# Designing a minibinder against Helicobacter chorismate dehydratase

A phenylalanine sits on a helix of Helicobacter chorismate dehydratase, its greasy ring just ahead of a pair of arginines. That mix of oily and charged surface is the site for an 89-residue helical minibinder. Every structure and binding effect described here is inferred by computation, and none has been observed in an experiment.

Target sequence: MRFGKIDYLNMLPFDVFIKSYPTPCFFKQFLRLKKTYPSKLNTSLLFRRIDAGFISSIAGFKFALNSCSLGIVAHKEVLSVLLLAKENAFDKESASSNALAKVLGLKGEVLIGDKALQFYYQNKHQDNAFIDLASKWYEKKRLPFVFGRLCYHKNKDFYKRLSLAFKHKKVKIPHYLLNEASLKTKLKRQEILNYLKKIYYSLGKKEQLSLRTFYRELLFKRIQKPKRF

Starting binder: MLELLRRRRSSGNLSREELEDLLDEVGEEFVEVIWERWRRDGTNDRRDYKEGVRPVQDVHESLQRAIDRDGTGIDVAAEYERAMRDVLA

Predicted complex (target, then binder):
């Protein structure tokens, strides 16, 4: 089984969990090798170069992929998905996450992932420096926002059991892994821990309603990929 | 855009990774065509959409196997368009 994910901090608890979880022989080896580009994860799953993975919730919908009750969720704020208050052209990462900004009717540059988290901690005390897009979604809909979903092509029962085992697991991050993450991201260990408290993985009734609401908005607002190849 | 990628391909210098990137780009464009048809036609049935995407995945898999077998000499954009013409007709 070939399982893919982007190596963001929000997946650190999963990385810890999966080390001790029973898997097929090559599962952990494939996951460790990280053969898929972070920007290519969605298409790798669509075109069956991987069998399953954590992909963006919009990609799971637009690619008609099977999914289970595991995702990447923020209740209110997420810290790692920001709309910048200025007219800035930071980089191309904003292209894949613009759908939420468009659904919310907001203009600006979207910054995501560990770069967004760095920006948040550098600028969190500055008025009007950014909008947290999960906070804005909660303000308008009173629902958590689902950023990613575990999607798969086959082996439904394995991923269903994996999802049940992980979504209720209280994962403690070993000190050495927290140090590695801190060095890699240039964030303090406490900043990483605070961020991880904002993230959960279970898709219950509220999260499913939020997904349906988001997908309905995508259909009405004709949201497409930011560019065509 | 596909034309620009085809021009780069005409030199025969694309690596396997570059061919796979091109294959994915062309495949995503066809998924977008299926998405727009499904959204426009108003069925709202995701099973219909999923059945529409499957041919794109099947053509992509066939072309990936051809790359694996024959190396970097394949015009993936042209072959993808040819295979999808009948599917989209």
């Amino acid at each position: 089984m070939r399982f893919g994910k982007i190596d963001y901090l929000n997946m650190l608890p999963f990385d810890v969990f999966i080390k001790s979880y029973p898997t097929p022989c090559f599962f952990k080896q494939f996951l460790r090798l990280k053969k898929t580009y972070p920007s290519k994860l969605n298409t790798s799953l669509l075109f069956r170069r991987i069998d399953a993975g954590f992909i963006s919730s919009i990609a799971g919908f637009k690619f008609a992929l099977n999914s289970c009750s595991l995702g990447i969720v923020a209740h209110k704020e997420v810290l790692s998905v920001l709309l910048l208050a200025k007219e800035n052209a930071f980089d191309k990462e904003s292209a894949s996450s613009n759908a939420l900004a468009k659904v919310l009717g907001l203009k600006g540059e979207v910054l995501i992932g560990d770069k967004a988290l760095q920006f948040y901690y550098q600028n969190k005390h500055q008025d009007n420096a950014f909008i947290d897009l999960a906070s804005k979604w909660y303000e308008k809909k009173r629902l958590p926002f689902v950023f990613g979903r575990l999607c798969y092509h086959k082996n439904k029962d394995f991923y269903k059991r994996l999802s049940l085992a992980f979504k209720h697991k209280k994962v403690k991050i070993p000190h050495y892994l927290l140090n590695e993450a801190s060095l890699k991201t240039k964030l303090k260990r406490q900043e990483i821990l605070n961020y991880l408290k904002k993230i959960y993985y279970s898709l219950g009734k509220k999260e499913q309603l939020s997904l349906r609401t988001f997908y309905r908005e995508l259909l009405f607002k004709r949201i497409q990929k930011p560019k065509r190849f | 855009m596909l034309e620009l990628l085809r021009r780069r391909r005409s030199s025969g210098n694309l690596s396997r990774e570059e061919l796979e990137d091109l294959l994915d780009e062309v495949g995503e464009e066809f998924v977008e065509v299926i998405w727009e048809r499904w959204r426009r036609d108003g069925t709202n049935d995701r099973r219909d959409y999923k059945e529409g995407v499957r041919p794109v995945q099947d053509v992509h898999e066939s072309l990936q196997r051809a790359i694996d077998r024959d190396g970097t000499g394949i015009d993936v954009a042209a072959e993808y368009e040819r295979a999808m013409r009948d599917v989209l007709a």

The phenylalanine is the target's F47, flanked by K40, T43, R48 and R49. The site continues across F61, K62 and F63 to L219 and R222. The binder covers it with its second and third helices. Each candidate below is made from the best design so far and compared with it, and substitutions always refer to the binder.

1. E25->Q is predicted to bind worse. Neither the glutamate nor the glutamine at this helix 2 position holds a steady contact with the target. The swap removes a negative charge, but the contacts do not explain the loss. The starting design stays.

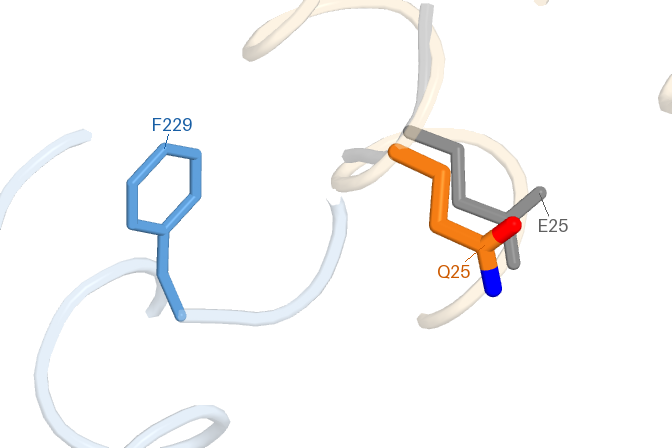
E25->Q near the target's F229, with the old side chain in gray, the new one in orange and target residues in blue, as in all the close-ups. The close-ups each come from a single predicted structure, whose polar contacts are dashed; the text follows the consensus of the predictions, so the two can differ.

2. E28->L/T43->G/L63->I improves predicted binding and becomes the best design so far. On helix 2, E28 rested against the target's T43, and leucine keeps that contact while also reaching the target's F63. A hydrocarbon side chain plausibly suits the aromatic ring better than a carboxylate does. The binder's own positions 43, in a loop, and 63, in helix 3, make no steady target contact before or after, and its R39 stops leaning on the target's R222. Leucine is the visible candidate for the gain, but no variant isolates it.

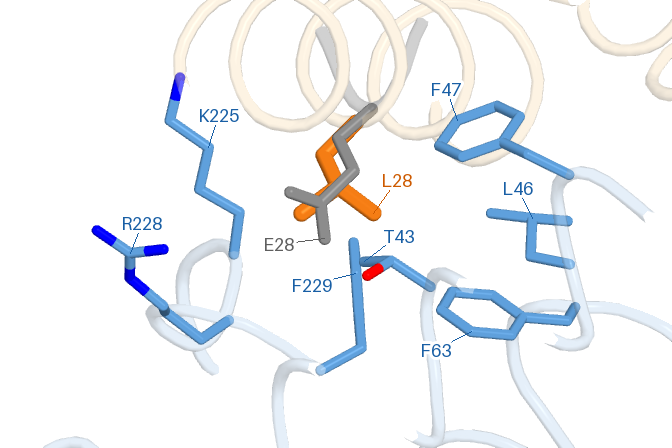
E28->L with target residues including T43, L46, F47 and F63.

3. W35->F leaves predicted binding about where it was. The helix 2 tryptophan spans the target's F61, K62 and L219, whereas the smaller phenylalanine reaches only F61. The indole's extra reach seems dispensable here. The substitution is not kept.

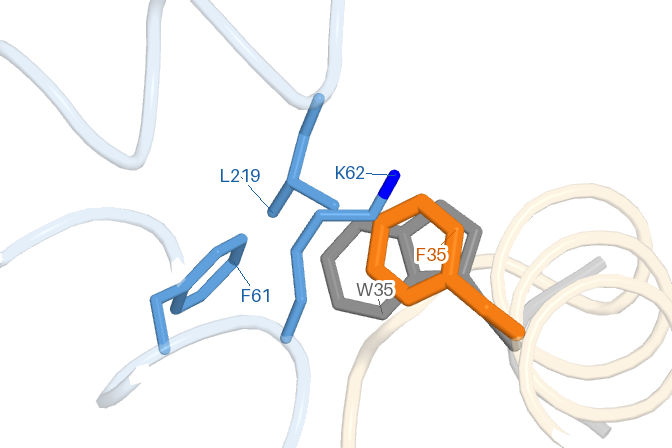
W35->F with the target's F61, K62 and L219.

4. For L4->Y/W35->M/H60->M, the prediction is worse binding, and the candidate is dropped. Methionine at 35 retains the target's K62 but loses F61 and L219. Methionine at 60, in helix 3, lies against the target's F47 as histidine did, and position 4, in helix 1, stays out of contact. The binder's L28 and V31 gain F47, and its E20 pairs with the target's K40, without making up the difference. Losing the ring at 35 may contribute, though the substitutions cannot be separated.

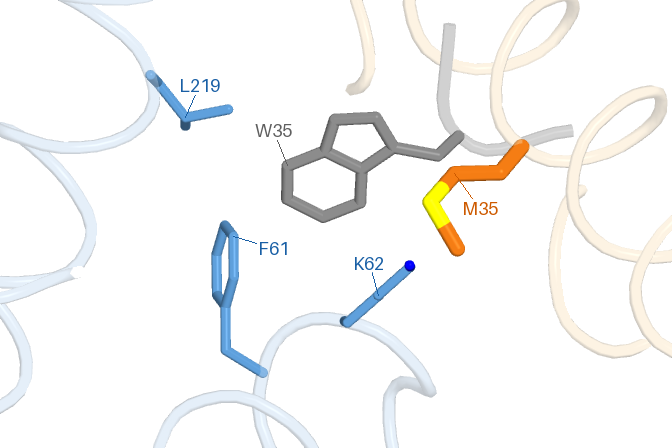
W35->M with the target's F61, K62 and L219.

5. D24->A/V31->L/R39->Y, all in helix 2, is predicted to bind far worse and is set aside. D24 formed salt bridges with the target's K40 and R49 and a hydrogen bond to its T43. Alanine keeps only nonpolar contact with T43 and F47. The other changes look helpful: L31 settles against the target's L46 and F63, and Y39 meets L219 and R222 while hydrogen bonding to the L219 backbone. The binder's E17 also picks up K40. That makes the missing aspartate the likeliest cause.

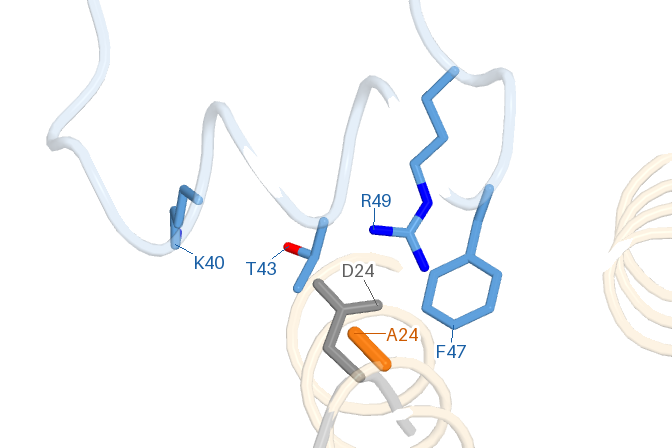
D24->A with the target's K40, T43, F47 and R49.

6. With D24->N/E25->R, predicted binding is far worse, so neither substitution is kept. Asparagine is nearly the shape of aspartate and hydrogen bonds to the target's T43 and R49, but without a charge it forms no salt bridges. It also loses F47. In the best design so far, E25 pairs with the target's R228, and arginine gives that up. Both changes make the binder less negative beside positive target residues, a plausible shared reason for the drop.

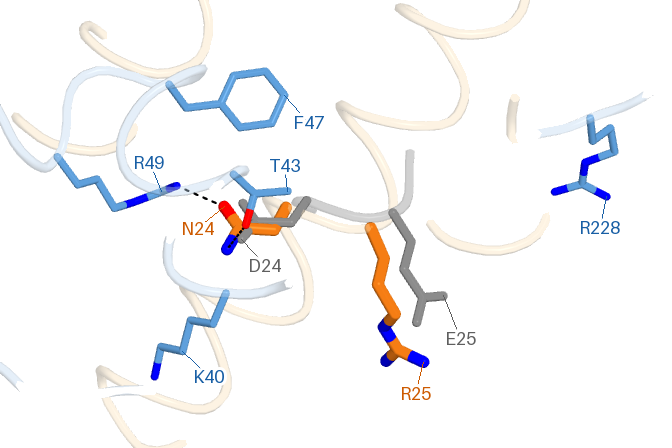
D24->N/E25->R with the target's K40, T43, F47, R49 and R228.

7. E32->D makes no appreciable difference to predicted binding. The helix 2 glutamate forms a salt bridge with the target's K62 and lies along K225, while the shorter aspartate pairs with K225 instead. With more than one lysine nearby, either acid can apparently find a partner. E32 stays.

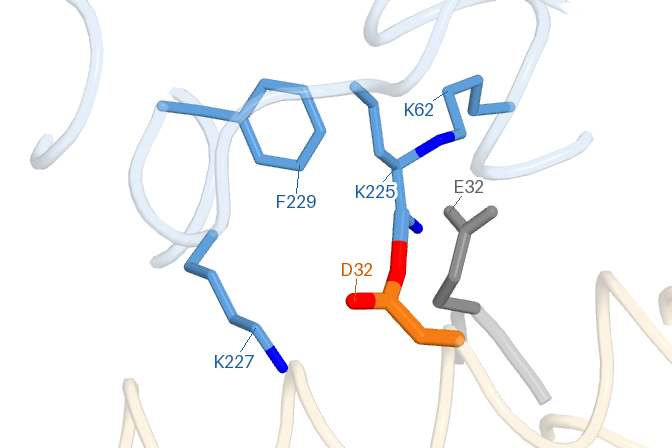
E32->D with the target's K62, K225, K227 and F229.

8. W35->Y/Y49->R/D58->I is predicted to bind about as well as the best design so far, and is not carried forward. Tyrosine at 35 only grazes the target's L219. In helix 3, the binder's Y49 gives up the target's K62 and A64, and the new arginine takes over the F61 contact and backbone hydrogen bond from the binder's R46. Position 58 stays out of contact. Elsewhere, the binder's D24 loses K40 while its E20 gains the target's R49. These trades seem to cancel.

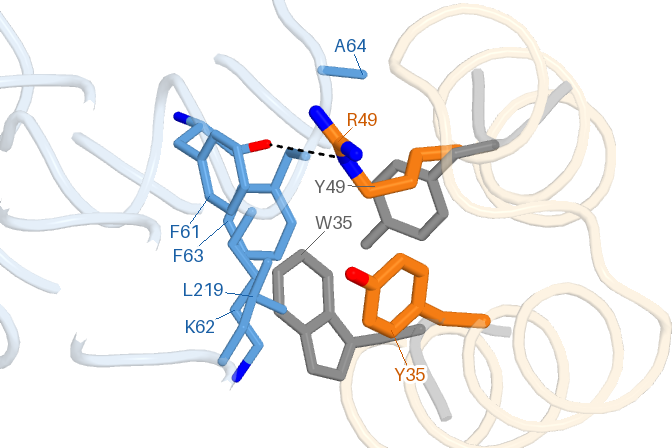
Y49->R and W35->Y with the target's F61, K62, F63, A64 and L219.

9. Predicted binding holds level with E20->D/E25->M, and both glutamates stay. Position 20, in helix 2, skims the target's K40 with either acid. Methionine at 25 loses the salt bridge to the target's R228 and D24 loses its bridge to K40, while the binder's Q64 gains hydrogen bonds to the target's R49 and F47 backbone. Unless these gains mask a cost, a charge at 25 is not essential, which points toward D24 in candidate 6.

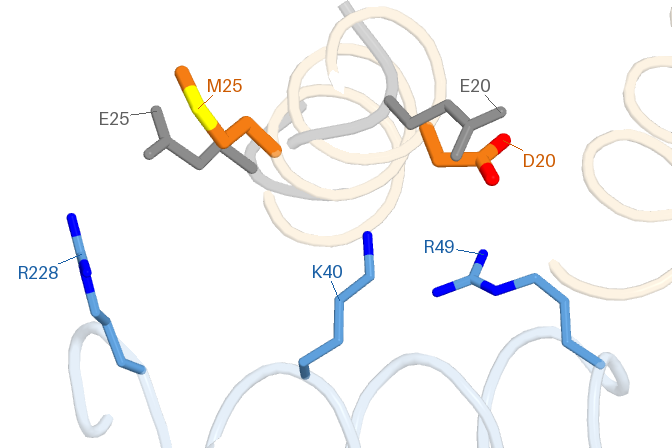
E20->D/E25->M with the target's K40, R49 and R228.

10. R39->L is predicted to bind better and becomes the best design so far. The arginine lay against the target's L219 but held its positive charge close to R222. Leucine only brushes L219, so the gain probably comes from relieving repulsion more than from tighter packing. A salt bridge also appears between the binder's E20 and the target's K40. Tyrosine removed the same charge in candidate 5, where losing D24 could have hidden any benefit.

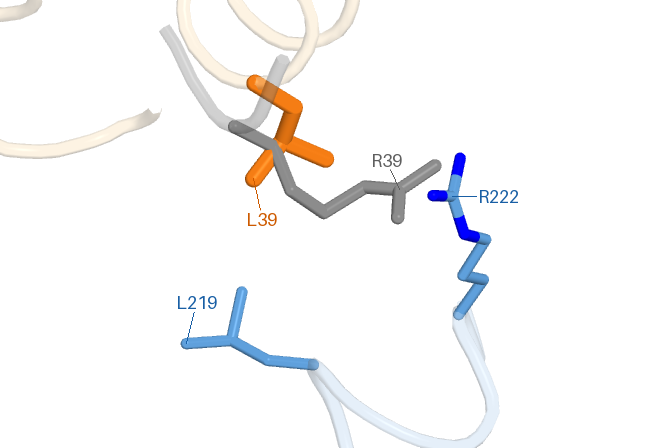
R39->L with the target's L219 and R222.

11. R54->E yields much the same predicted binding. The helix 3 arginine is at the edge of contact with the target's R48, so reversing its charge might seem attractive, but the glutamate finds no steady partner. An opposite charge presumably helps little unless it is placed to pair. R54 stays.

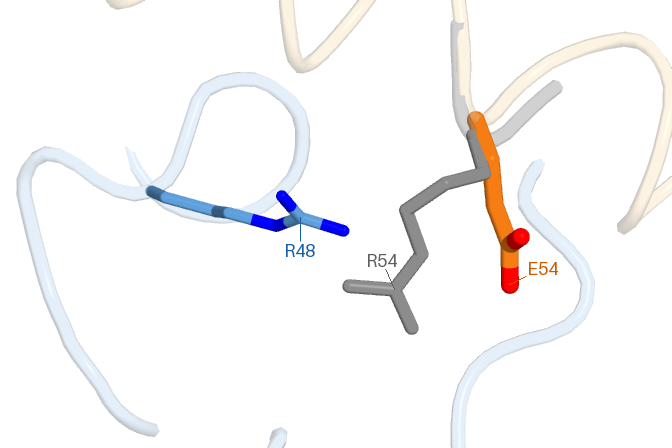
R54->E with the target's R48.

12. Better binding is predicted for W35->F/P55->A, and both substitutions are carried forward. F35 keeps the target's F61 and K62 and releases L219. The binder's V31 and V53 now meet the target's F63 and its W38 meets F61, although its E20 and K50 lose polar contacts. Position 55 makes no steady target contact, but proline lacks the backbone NH that a helix uses for hydrogen bonding, so alanine may let helix 3 sit better. W35->F alone was neutral on an earlier background, which hints at alanine or the combination without settling it.

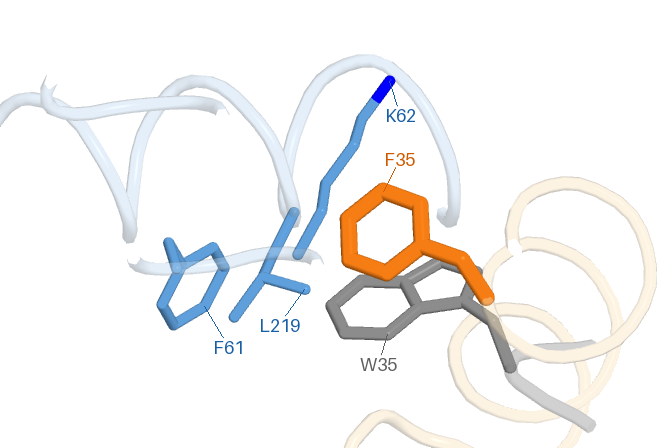
W35->F with the target's F61, K62 and L219.

13. L4->F has no clear effect on predicted binding and is not kept. This helix 1 position is away from the target, so the ring has nothing there to grip. The binder's D24 loses its hydrogen bond to the target's T43 at no evident cost.

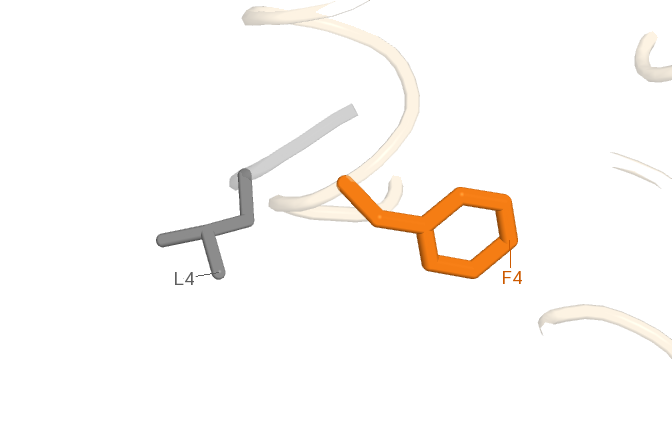
L4->F, with no target residue close enough to draw.

14. D24->Y/G42->W/Y80->M sends predicted binding far lower and is discarded. Tyrosine at 24 lies across the target's T43, F47 and R49, but the salt bridge to R49 and hydrogen bond to T43 are gone. W42, in a loop, gains contact with the target's I223, and M80, in helix 4, loses a faint touch on F47. Every candidate that replaces D24 has fallen steeply, which implicates its charge, though each carries other substitutions too.

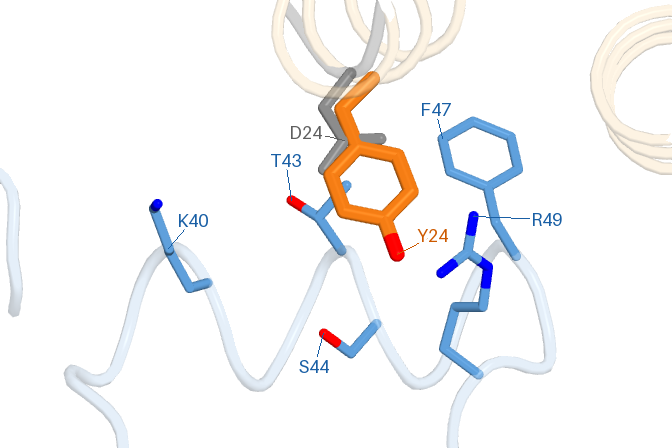
D24->Y with the target's K40, T43, S44, F47 and R49.

15. R7->K/S62->R is predicted to bind about the same, and is left behind. Neither position, in helices 1 and 3 respectively, engages the target steadily. The binder's E20 and D24 gain contact with the target's R49, while the hydrogen bond from D24 to T43 lapses, again with no net penalty.

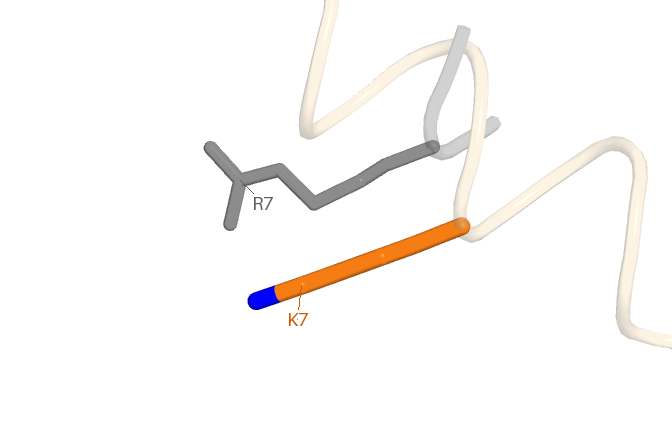
R7->K, with the old binder laid onto the new pose and no target residue close enough to draw.

16. L4->F/E51->A/A78->G brings no real change in predicted binding. These positions, in helices 1, 3 and 4, have no steady target contact before or after, and the interface is essentially unchanged. None is kept.

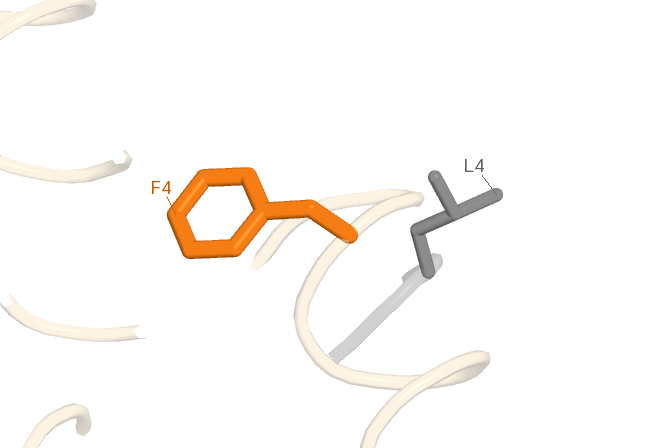
L4->F, with no target residue near enough to show.

17. With I34->L/E79->S, predicted binding again stays level, so the best design so far stands. Position 34 belongs to helix 2 but does not engage the target, and neither does 79 in helix 4. The hydrogen bond from the binder's D24 to the target's T43 drops out once more, suggesting it matters less than the salt bridge.

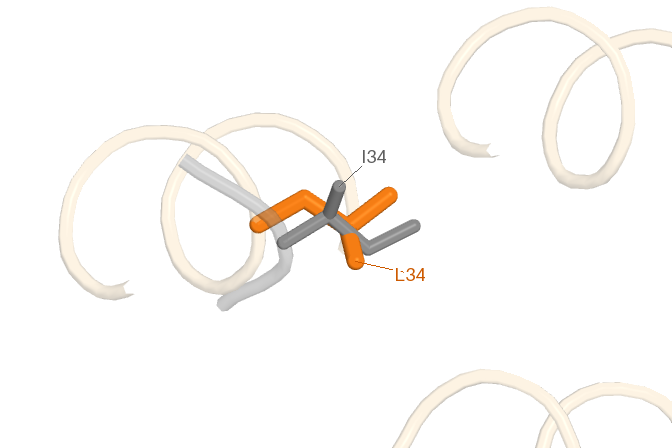
I34->L, with no target residue close enough to draw.

The best design overall is candidate 12, which carries E28->L/W35->F/R39->L/T43->G/P55->A/L63->I. It is predicted to bind far better than the starting design, and its interface is modelled with confidence.

Final binder: MLELLRRRRSSGNLSREELEDLLDEVGLEFVEVIFERWLRDGGNDRRDYKEGVRAVQDVHESIQRAIDRDGTGIDVAAEYERAMRDVLA

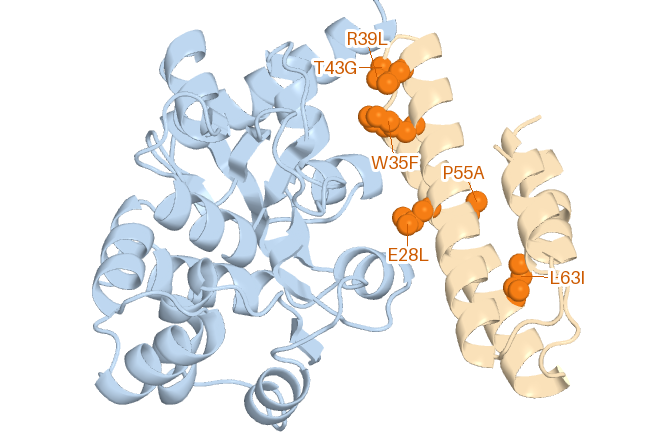
The whole final complex, with the target in pale blue, the binder in pale orange and side chains that differ from the start as orange spheres.

What does this target want? Above all, the predictions favor aspartate at binder position 24, paired with the target's R49 and resting against T43 and F47. Other helix 2 acids meet the target's positive residues in the final model: D21 with K40, E32 with K62 and E36 with R222. At 32, aspartate serves about as well.

Between these charges, the predictions favor nonpolar side chains: the binder's L28, V31 and V53 against the target's F63, aromatic rings at 35 and 38 by F61, and leucine at 39 beside L219 and R222. On helix 3, the binder's V56 and H60 cover F47, while its R46, Y49 and Q57 hydrogen bond to the target's backbone, though most of these are untested. Alanine at 55 accompanies a predicted gain over proline.

The main things to avoid are a neutral residue at 24 and a positive charge at 39, next to the target's R222. Extra nonpolar contact does not appear to make up for losing the aspartate, and most substitutions away from the interface leave predicted binding unchanged.